# Tuning a minibinder against a bacterial four-helix bundle

The target is a four-helix bundle protein from bacteria, possibly one domain of a longer chain, and the starting design is a 73-residue minibinder. Every structure and binding outcome here is a computed prediction, with no laboratory measurement behind it.

Target sequence: MNENEMKARTKSFALRILKLIDALPEKRSGRIIANQLGRSGTSVGANYRAVCRARSRADMIAKLGVVEEEADESAFWLEMIPEAKLIPAAQTEALRQEASELTAIMVASRKTLLTRNPKSKFENRKSV

Starting design: DDDDDDDDEDDDDDEDDAEFFRLLFQMPDDFQEDIEDFLEFLSKQSFKSKKDRRKVRRDFMAMLSFLLRMLER

Predicted complex (target, then binder):
Amino acid sequence: MNENEMKARTKSFALRILKLIDALPEKRSGRIIANQLGRSGTSVGANYRAVCRARSRADMIAKLGVVEEEADESAFWLEMIPEAKLIPAAQTEALRQEASELTAIMVASRKTLLTRNPKSKFENRKSV
Amino acid sequence: DDDDDDDDEDDDDDEDDAEFFRLLFQMPDDFQEDIEDFLEFLSKQSFKSKKDRRKVRRDFMAMLSFLLRMLER
């Protein structure tokens, strides 16, 4: 029903990412991660908006794949920050968890759309 | 001092929980495994509160329902 809630969630994620990267130390590793995470984190929001404007099933699935990849990449960079000793894990963990949740949501949604057509109620393909 | 389990956010009348089950009931049966897989994933995640987890699963269902409705057109 409410497409605006996920739009708001992914936009909030993008804004929180922008705020986090502004707090990274001014050294080479911090600059590299800020650049990469800034791109991937904001792309989550931008590409989810594209999902909401998809013009076909194939287009929607492809755009969900992009959101999934960008969210997963963001989770990777968010893991790297405390492991590289740039800022403590306590400051990144909430965003890392959010990136993981967004990834899982996009994976599940794309899998669901790929596996079953809503009109194919009689065909159950179970992966056991 | 509002660390009580029975905060408004955690009671049985939670709006996110009600919406989740309403959407789940409307889903075609052949999506049940995918939904269950996602719920299992969520059960392994750390959340600050049960309300946060209920929000995430409600948002997933709302998003999936919206996407499926778009595809019917």

The binder rests its second and third helices on the target. Along helix 2, F31 lies against target T112, R116 and P118, while F38 covers target A104, I105 and A108. Binder D34 and D37 form salt bridges with target K111, and binder D30 pairs with target R116.

Helix 3 begins with charged contacts to target E5 and R9. It then lays a hydrophobic stripe, including binder F60, M63, L67, M70 and L71, across target residues such as I105, Y48, M60 and L113. Each mutant is compared with the best design so far, called the working design.

## 1. Q45→H/F66→L/L67→V

The mutant Q45→H/F66→L/L67→V is predicted to weaken binding. Originally, the binder's loop residue Q45 hydrogen-bonds to target Q97, while on helix 3, F66 meets target E3 and L67 nestles against target M60, L64 and L113. The mutant cannot be placed reliably on the target. Shrinking neighboring hydrophobic side chains may leave a gap, but no single mutation can be blamed.

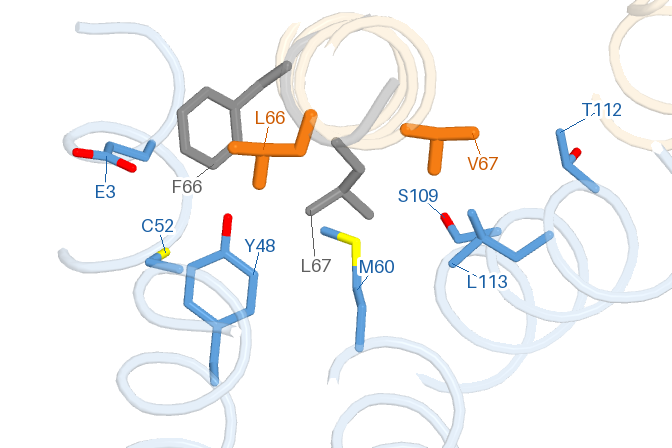
Binder L67→V and F66→L near target E3, C52, M60 and L113, with old side chains in gray, new ones in orange and target residues in blue. Each close-up shows one of several predicted models, with close polar atoms joined by dashes; the text follows the consensus of the predictions, so the two can differ.

## 2. L67→Q

On its own, L67→Q is computed to be unfavorable. Leucine sits among the nonpolar side chains of target M60, L64 and L113, whereas the glutamine version has no dependable binding arrangement. The likely problem is burying an amide where little can replace its hydrogen bonds to water.

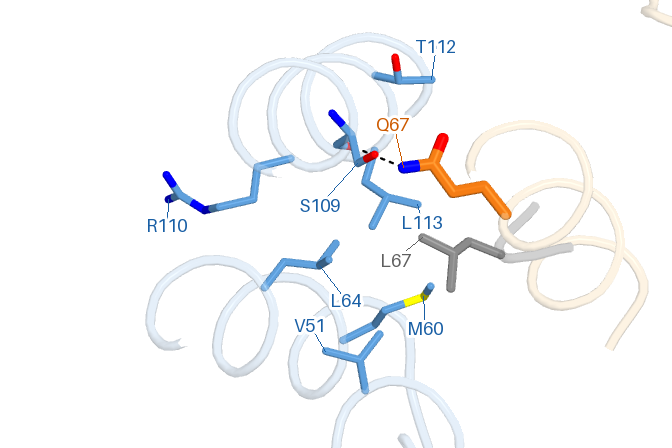
Binder L67→Q among target V51, M60, L64 and L113.

## 3. D34→Q/D37→V/V56→Y

Together, D34→Q/D37→V/V56→Y are expected to reduce affinity, so the starting design stays. The mutations remove both aspartates that pair with target K111 and put a bulky ring on helix 3, where valine only grazes target R9, E101 and I105. How this mutant would dock is uncertain. Lost charge attraction and crowding are both plausible causes.

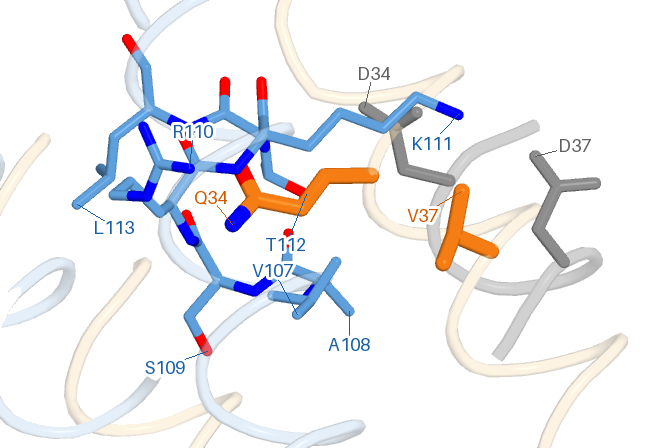
Binder D34→Q and D37→V, overlaid on the earlier design's pose, beside target A108, K111 and T112.

## 4. D34→S

D34→S is predicted to strengthen binding and enters the working design. This helix 2 position gives up its packing and salt bridge with target K111 but stays against target T112. Charge here is apparently dispensable, perhaps because binder D37 can still pair with the lysine, and a small neutral side chain costs less to shield from water.

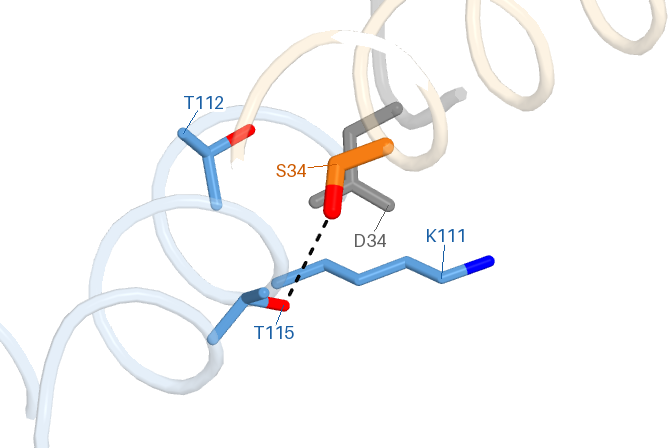
Binder D34→S with target K111, T112 and T115.

## 5. K55→R

The K55→R mutant is expected to be a stronger binder and is carried forward. In the working design, this helix 3 lysine only brushes target E5. Arginine instead forms a salt bridge with target E101, although it also approaches the positive charge of target R9. The new pairing presumably outweighs that repulsion.

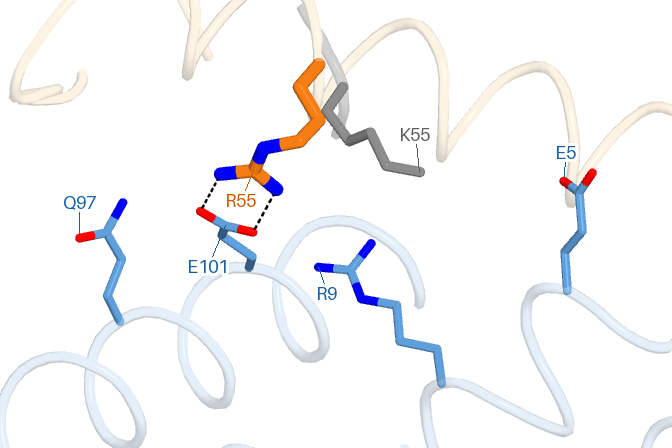
Binder K55→R amid target E5, R9, Q97 and E101.

## 6. D29→L

Predicted binding is essentially unchanged by D29→L, and the mutation is not kept. Neither side chain at this helix 2 position stays in touch with the target, which may explain the tolerance. Elsewhere, binder L64 gains packing with target L113 and binder L67 with target V51, to no clear benefit.

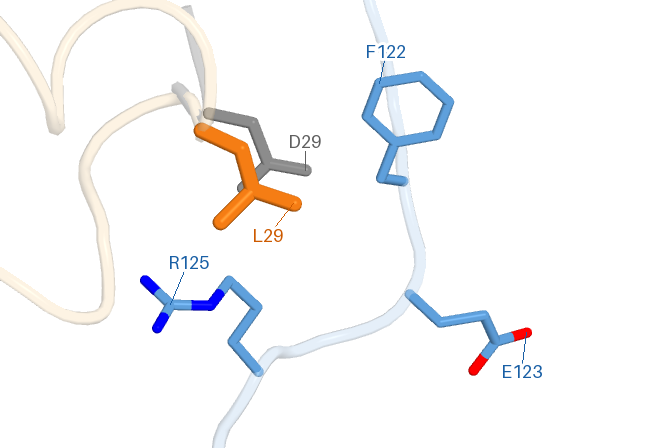
Binder D29→L with target F122, E123 and R125, the old binder overlaid on the new pose.

## 7. S46→K/A62→L/E72→S

The combination S46→K/A62→L/E72→S is computed to be unfavorable. Binder positions 46, in the loop, and 72, on helix 3, make no lasting target contact before or after. The new L62 just reaches target M1 and E5, while binder R58 loses its salt bridge to that same glutamate. This loss may contribute, but the mutations cannot be judged separately.

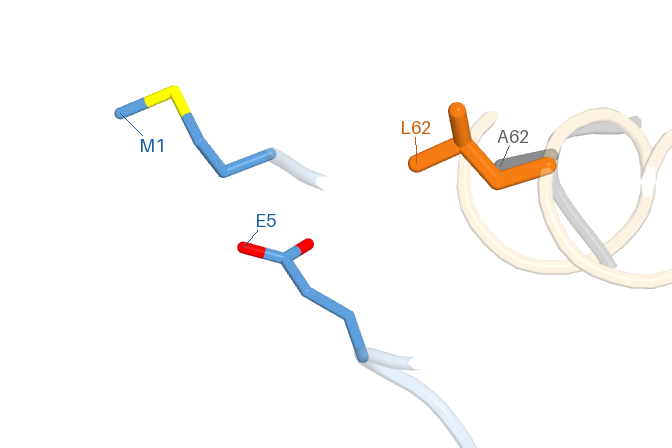
Binder A62→L next to target M1 and E5.

## 8. Q26→S/Q45→H/V56→T

Q26→S/Q45→H/V56→T is expected to enhance affinity greatly, and all three mutations join the working design. Binder Q45 has no stable partner by this stage, but histidine settles against target Q97 and E101 and hydrogen-bonds to the latter. Binder V56 packs against target E101 and I105; threonine, similar in shape but bearing a hydroxyl, keeps the I105 contact and hydrogen-bonds to target R9. Position 26, on binder helix 1, stays off the interface.

Binder E33 also gains packing and a salt bridge with target K111, which binder S34 now touches. In exchange, binder R55 and R58 lose their salt bridges, and F60 leaves target S109. The new hydrogen bonds plausibly help, though this mutant isolates neither. Q45→H also appears in mutant 1, so the accompanying changes seem to matter.

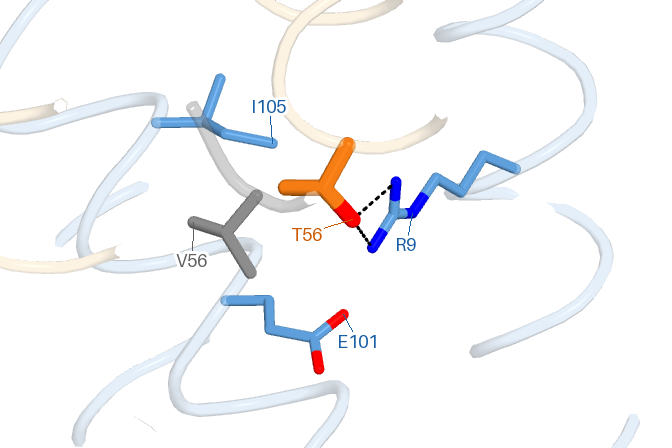
Binder V56→T with target R9, E101 and I105.

## 9. K48→T

With K48→T, the design is expected to be a weaker binder. The loop lysine only skims target A94, and threonine has no consistent contact, so local packing explains little. Farther away, binder E33 leaves target K111 and binder F41 leaves target E101, although binder D30 pairs with target R116. Binder D52 also nears target E101, suggesting that removing a positive charge exposes repulsion between acids.

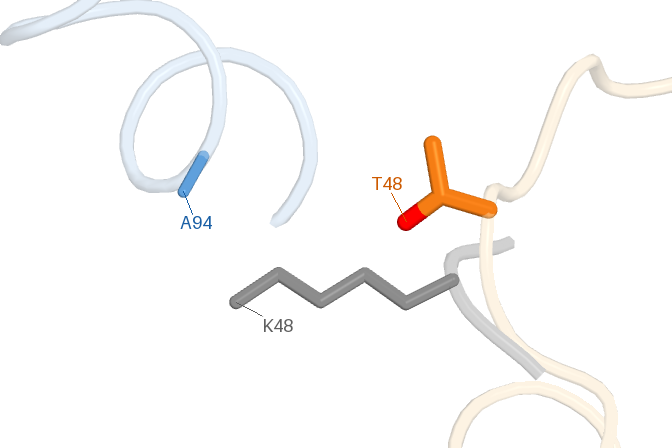
Binder K48→T near target A94.

## 10. Q32→D

Q32→D is predicted to weaken binding sharply. Neither residue at this helix 2 position holds a target contact, yet neighboring E33 loses its packing and salt bridge with target K111, while binder F60 regains target S109. Another negative charge may unsettle an already acidic helix, but direct contacts do not explain so large an effect.

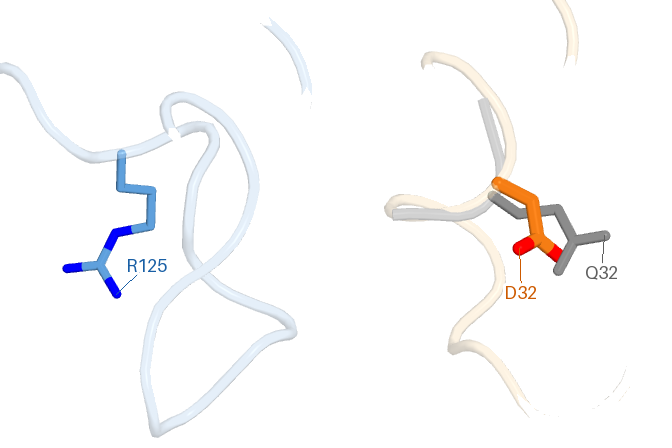
Binder Q32→D with target R125.

## 11. D30→Q/K48→T/M61→Q

The mutant D30→Q/K48→T/M61→Q is computed to be highly unfavorable. The original residues contact the target lightly at most. Afterward, binder Q30 makes a backbone hydrogen bond with target T115, binder T48 hydrogen-bonds to target Q97, and binder Q61 grazes target M1.

Despite these and other gains, helix 3 residues M63, F66 and L67 lose contact with target M6, E3 and V51, respectively. Polar bonds at the edge may be poor compensation for disturbed packing.

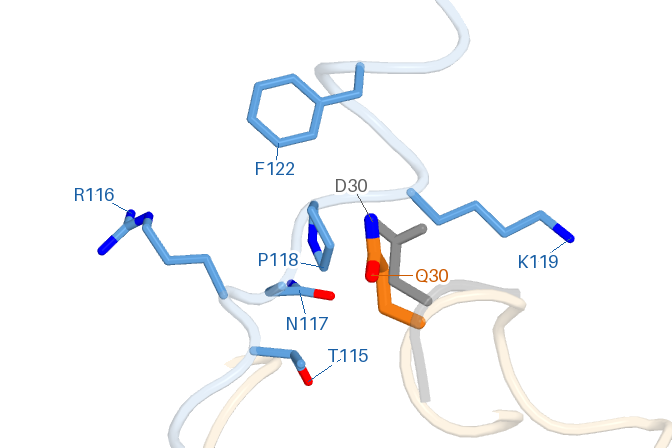
Binder D30→Q alongside target T115, R116, N117 and P118.

## 12. F31→L/D59→L/L67→N

F31→L/D59→L/L67→N is expected to reduce affinity severely. In the working design, F31 rests on target T112, D59 pairs with target R9, and L67 sits against target V51, M60 and L64. No trustworthy arrangement emerges for the mutant. A polar residue at 67 echoes L67→Q, but losing the ring or the salt bridge could also matter.

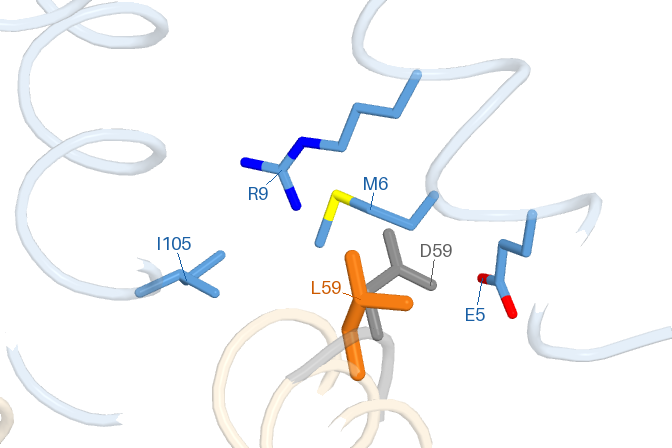
Binder D59→L with target E5, M6, R9 and I105.

## 13. F38→L

The single mutation F38→L is predicted to weaken binding substantially. From helix 2, phenylalanine spans target A104, I105 and A108, whereas leucine no longer reaches A108. Binder E33 also parts from target K111, and binder F41 from target E101. The small target alanines probably leave a hollow that a broad ring fills better than leucine does.

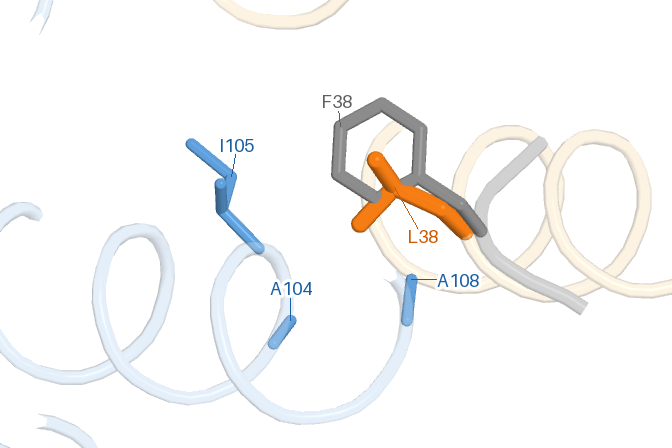
Binder F38→L against target A104, I105 and A108.

## 14. D59→S

D59→S is computed to be unfavorable. Serine removes a negative charge close to target E5, but replaces the salt bridge to target R9 with a hydrogen bond. Along helix 3, binder F60, M63 and L67 lose packing with target I105, M106 and V51, respectively, while binder D30 and R55 gain contacts. The aspartate's salt bridge seems worth the nearby repulsion, perhaps because it positions the helix.

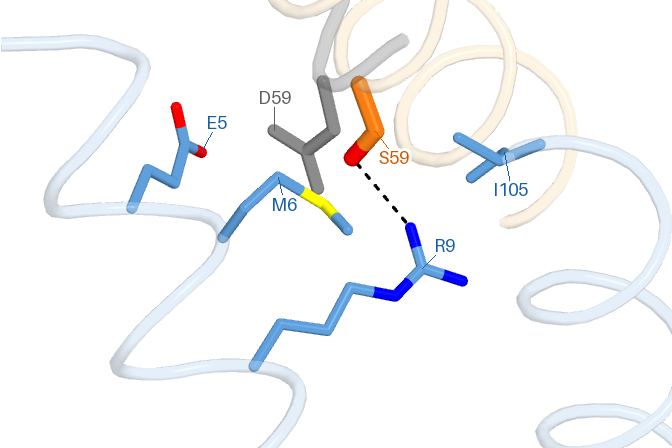
Binder D59→S beside target E5, M6, R9 and I105.

## 15. F41→L

The F41→L mutant is expected to be a much weaker binder. This helix 2 phenylalanine lies across target S100, E101 and A104, while leucine makes only a glancing contact with A104. Binder E33 and S34 also lose their hold on target K111, and new packing by binder T56 and M70 apparently cannot compensate. As at position 38, side-chain size and shape seem to matter beyond hydrophobicity.

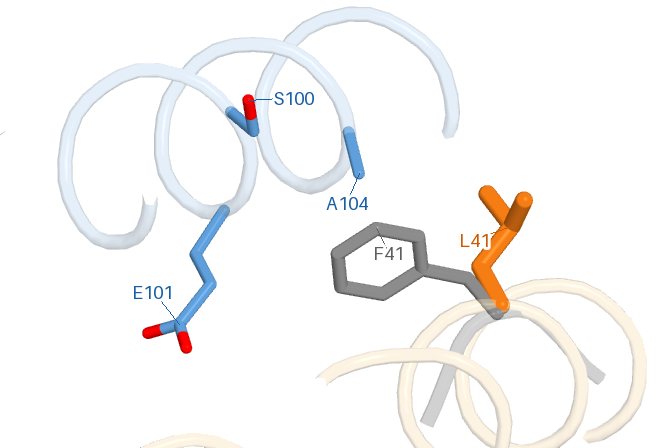
Binder F41→L with target S100, E101 and A104.

## 16. H45→N

H45→N is expected to reduce affinity markedly. The loop histidine's packing against target Q97 and E101 disappears, along with its hydrogen bond, although binder R58 recovers its salt bridge to target E5. Asparagine and the earlier glutamine can both form hydrogen bonds, so histidine's advantage probably comes from combining that ability with a flat ring.

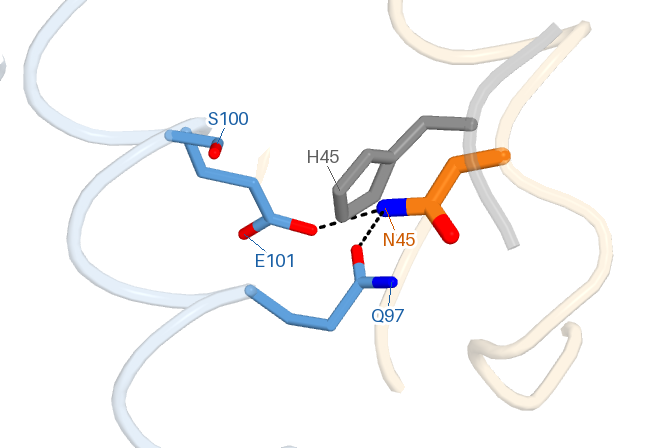
Binder H45→N near target Q97, S100 and E101.

## What this target wants from a binder

The best design is mutant 8, which carries Q26→S/D34→S/Q45→H/K55→R/V56→T relative to the start. It is predicted to bind far more strongly than the starting design, and its interface is modelled with confidence.

Final design: DDDDDDDDEDDDDDEDDAEFFRLLFSMPDDFQESIEDFLEFLSKHSFKSKKDRRRTRRDFMAMLSFLLRMLER

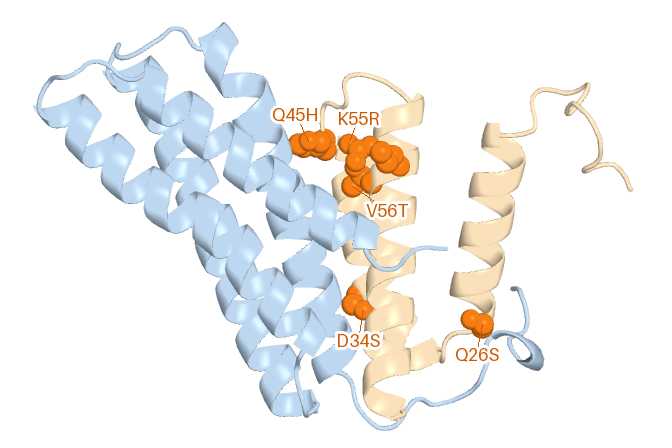
The whole final complex, with the target in pale blue, the binder in pale orange and side chains that differ from the start as orange spheres.

The predictions favor aromatic rings at binder positions 38 and 41, covering the target helix from S100 to A108, and leucine at 67 against target V51, M60 and L64. Binder F60, M63, M70 and L71 extend that hydrophobic face, though no mutant tests them directly.

Around this core, they favor a histidine at binder position 45 for target E101, an aspartate at 59 for target R9, and a small serine at 34 that hydrogen-bonds to target T112. Arginine is preferred to lysine at 55, although its salt bridge does not persist. Threonine at 56 suits target R9 and I105, with support only from a combined mutant. Binder E33 and D37 pair with target K111, and several mutants with weaker predicted binding lose the E33 bridge.

The predictions argue against polar side chains at binder position 67, leucine in place of the rings at 38 and 41, and asparagine at 45. They also disfavor aspartate at 32 and threonine at 48, so even positions with little direct target contact deserve care.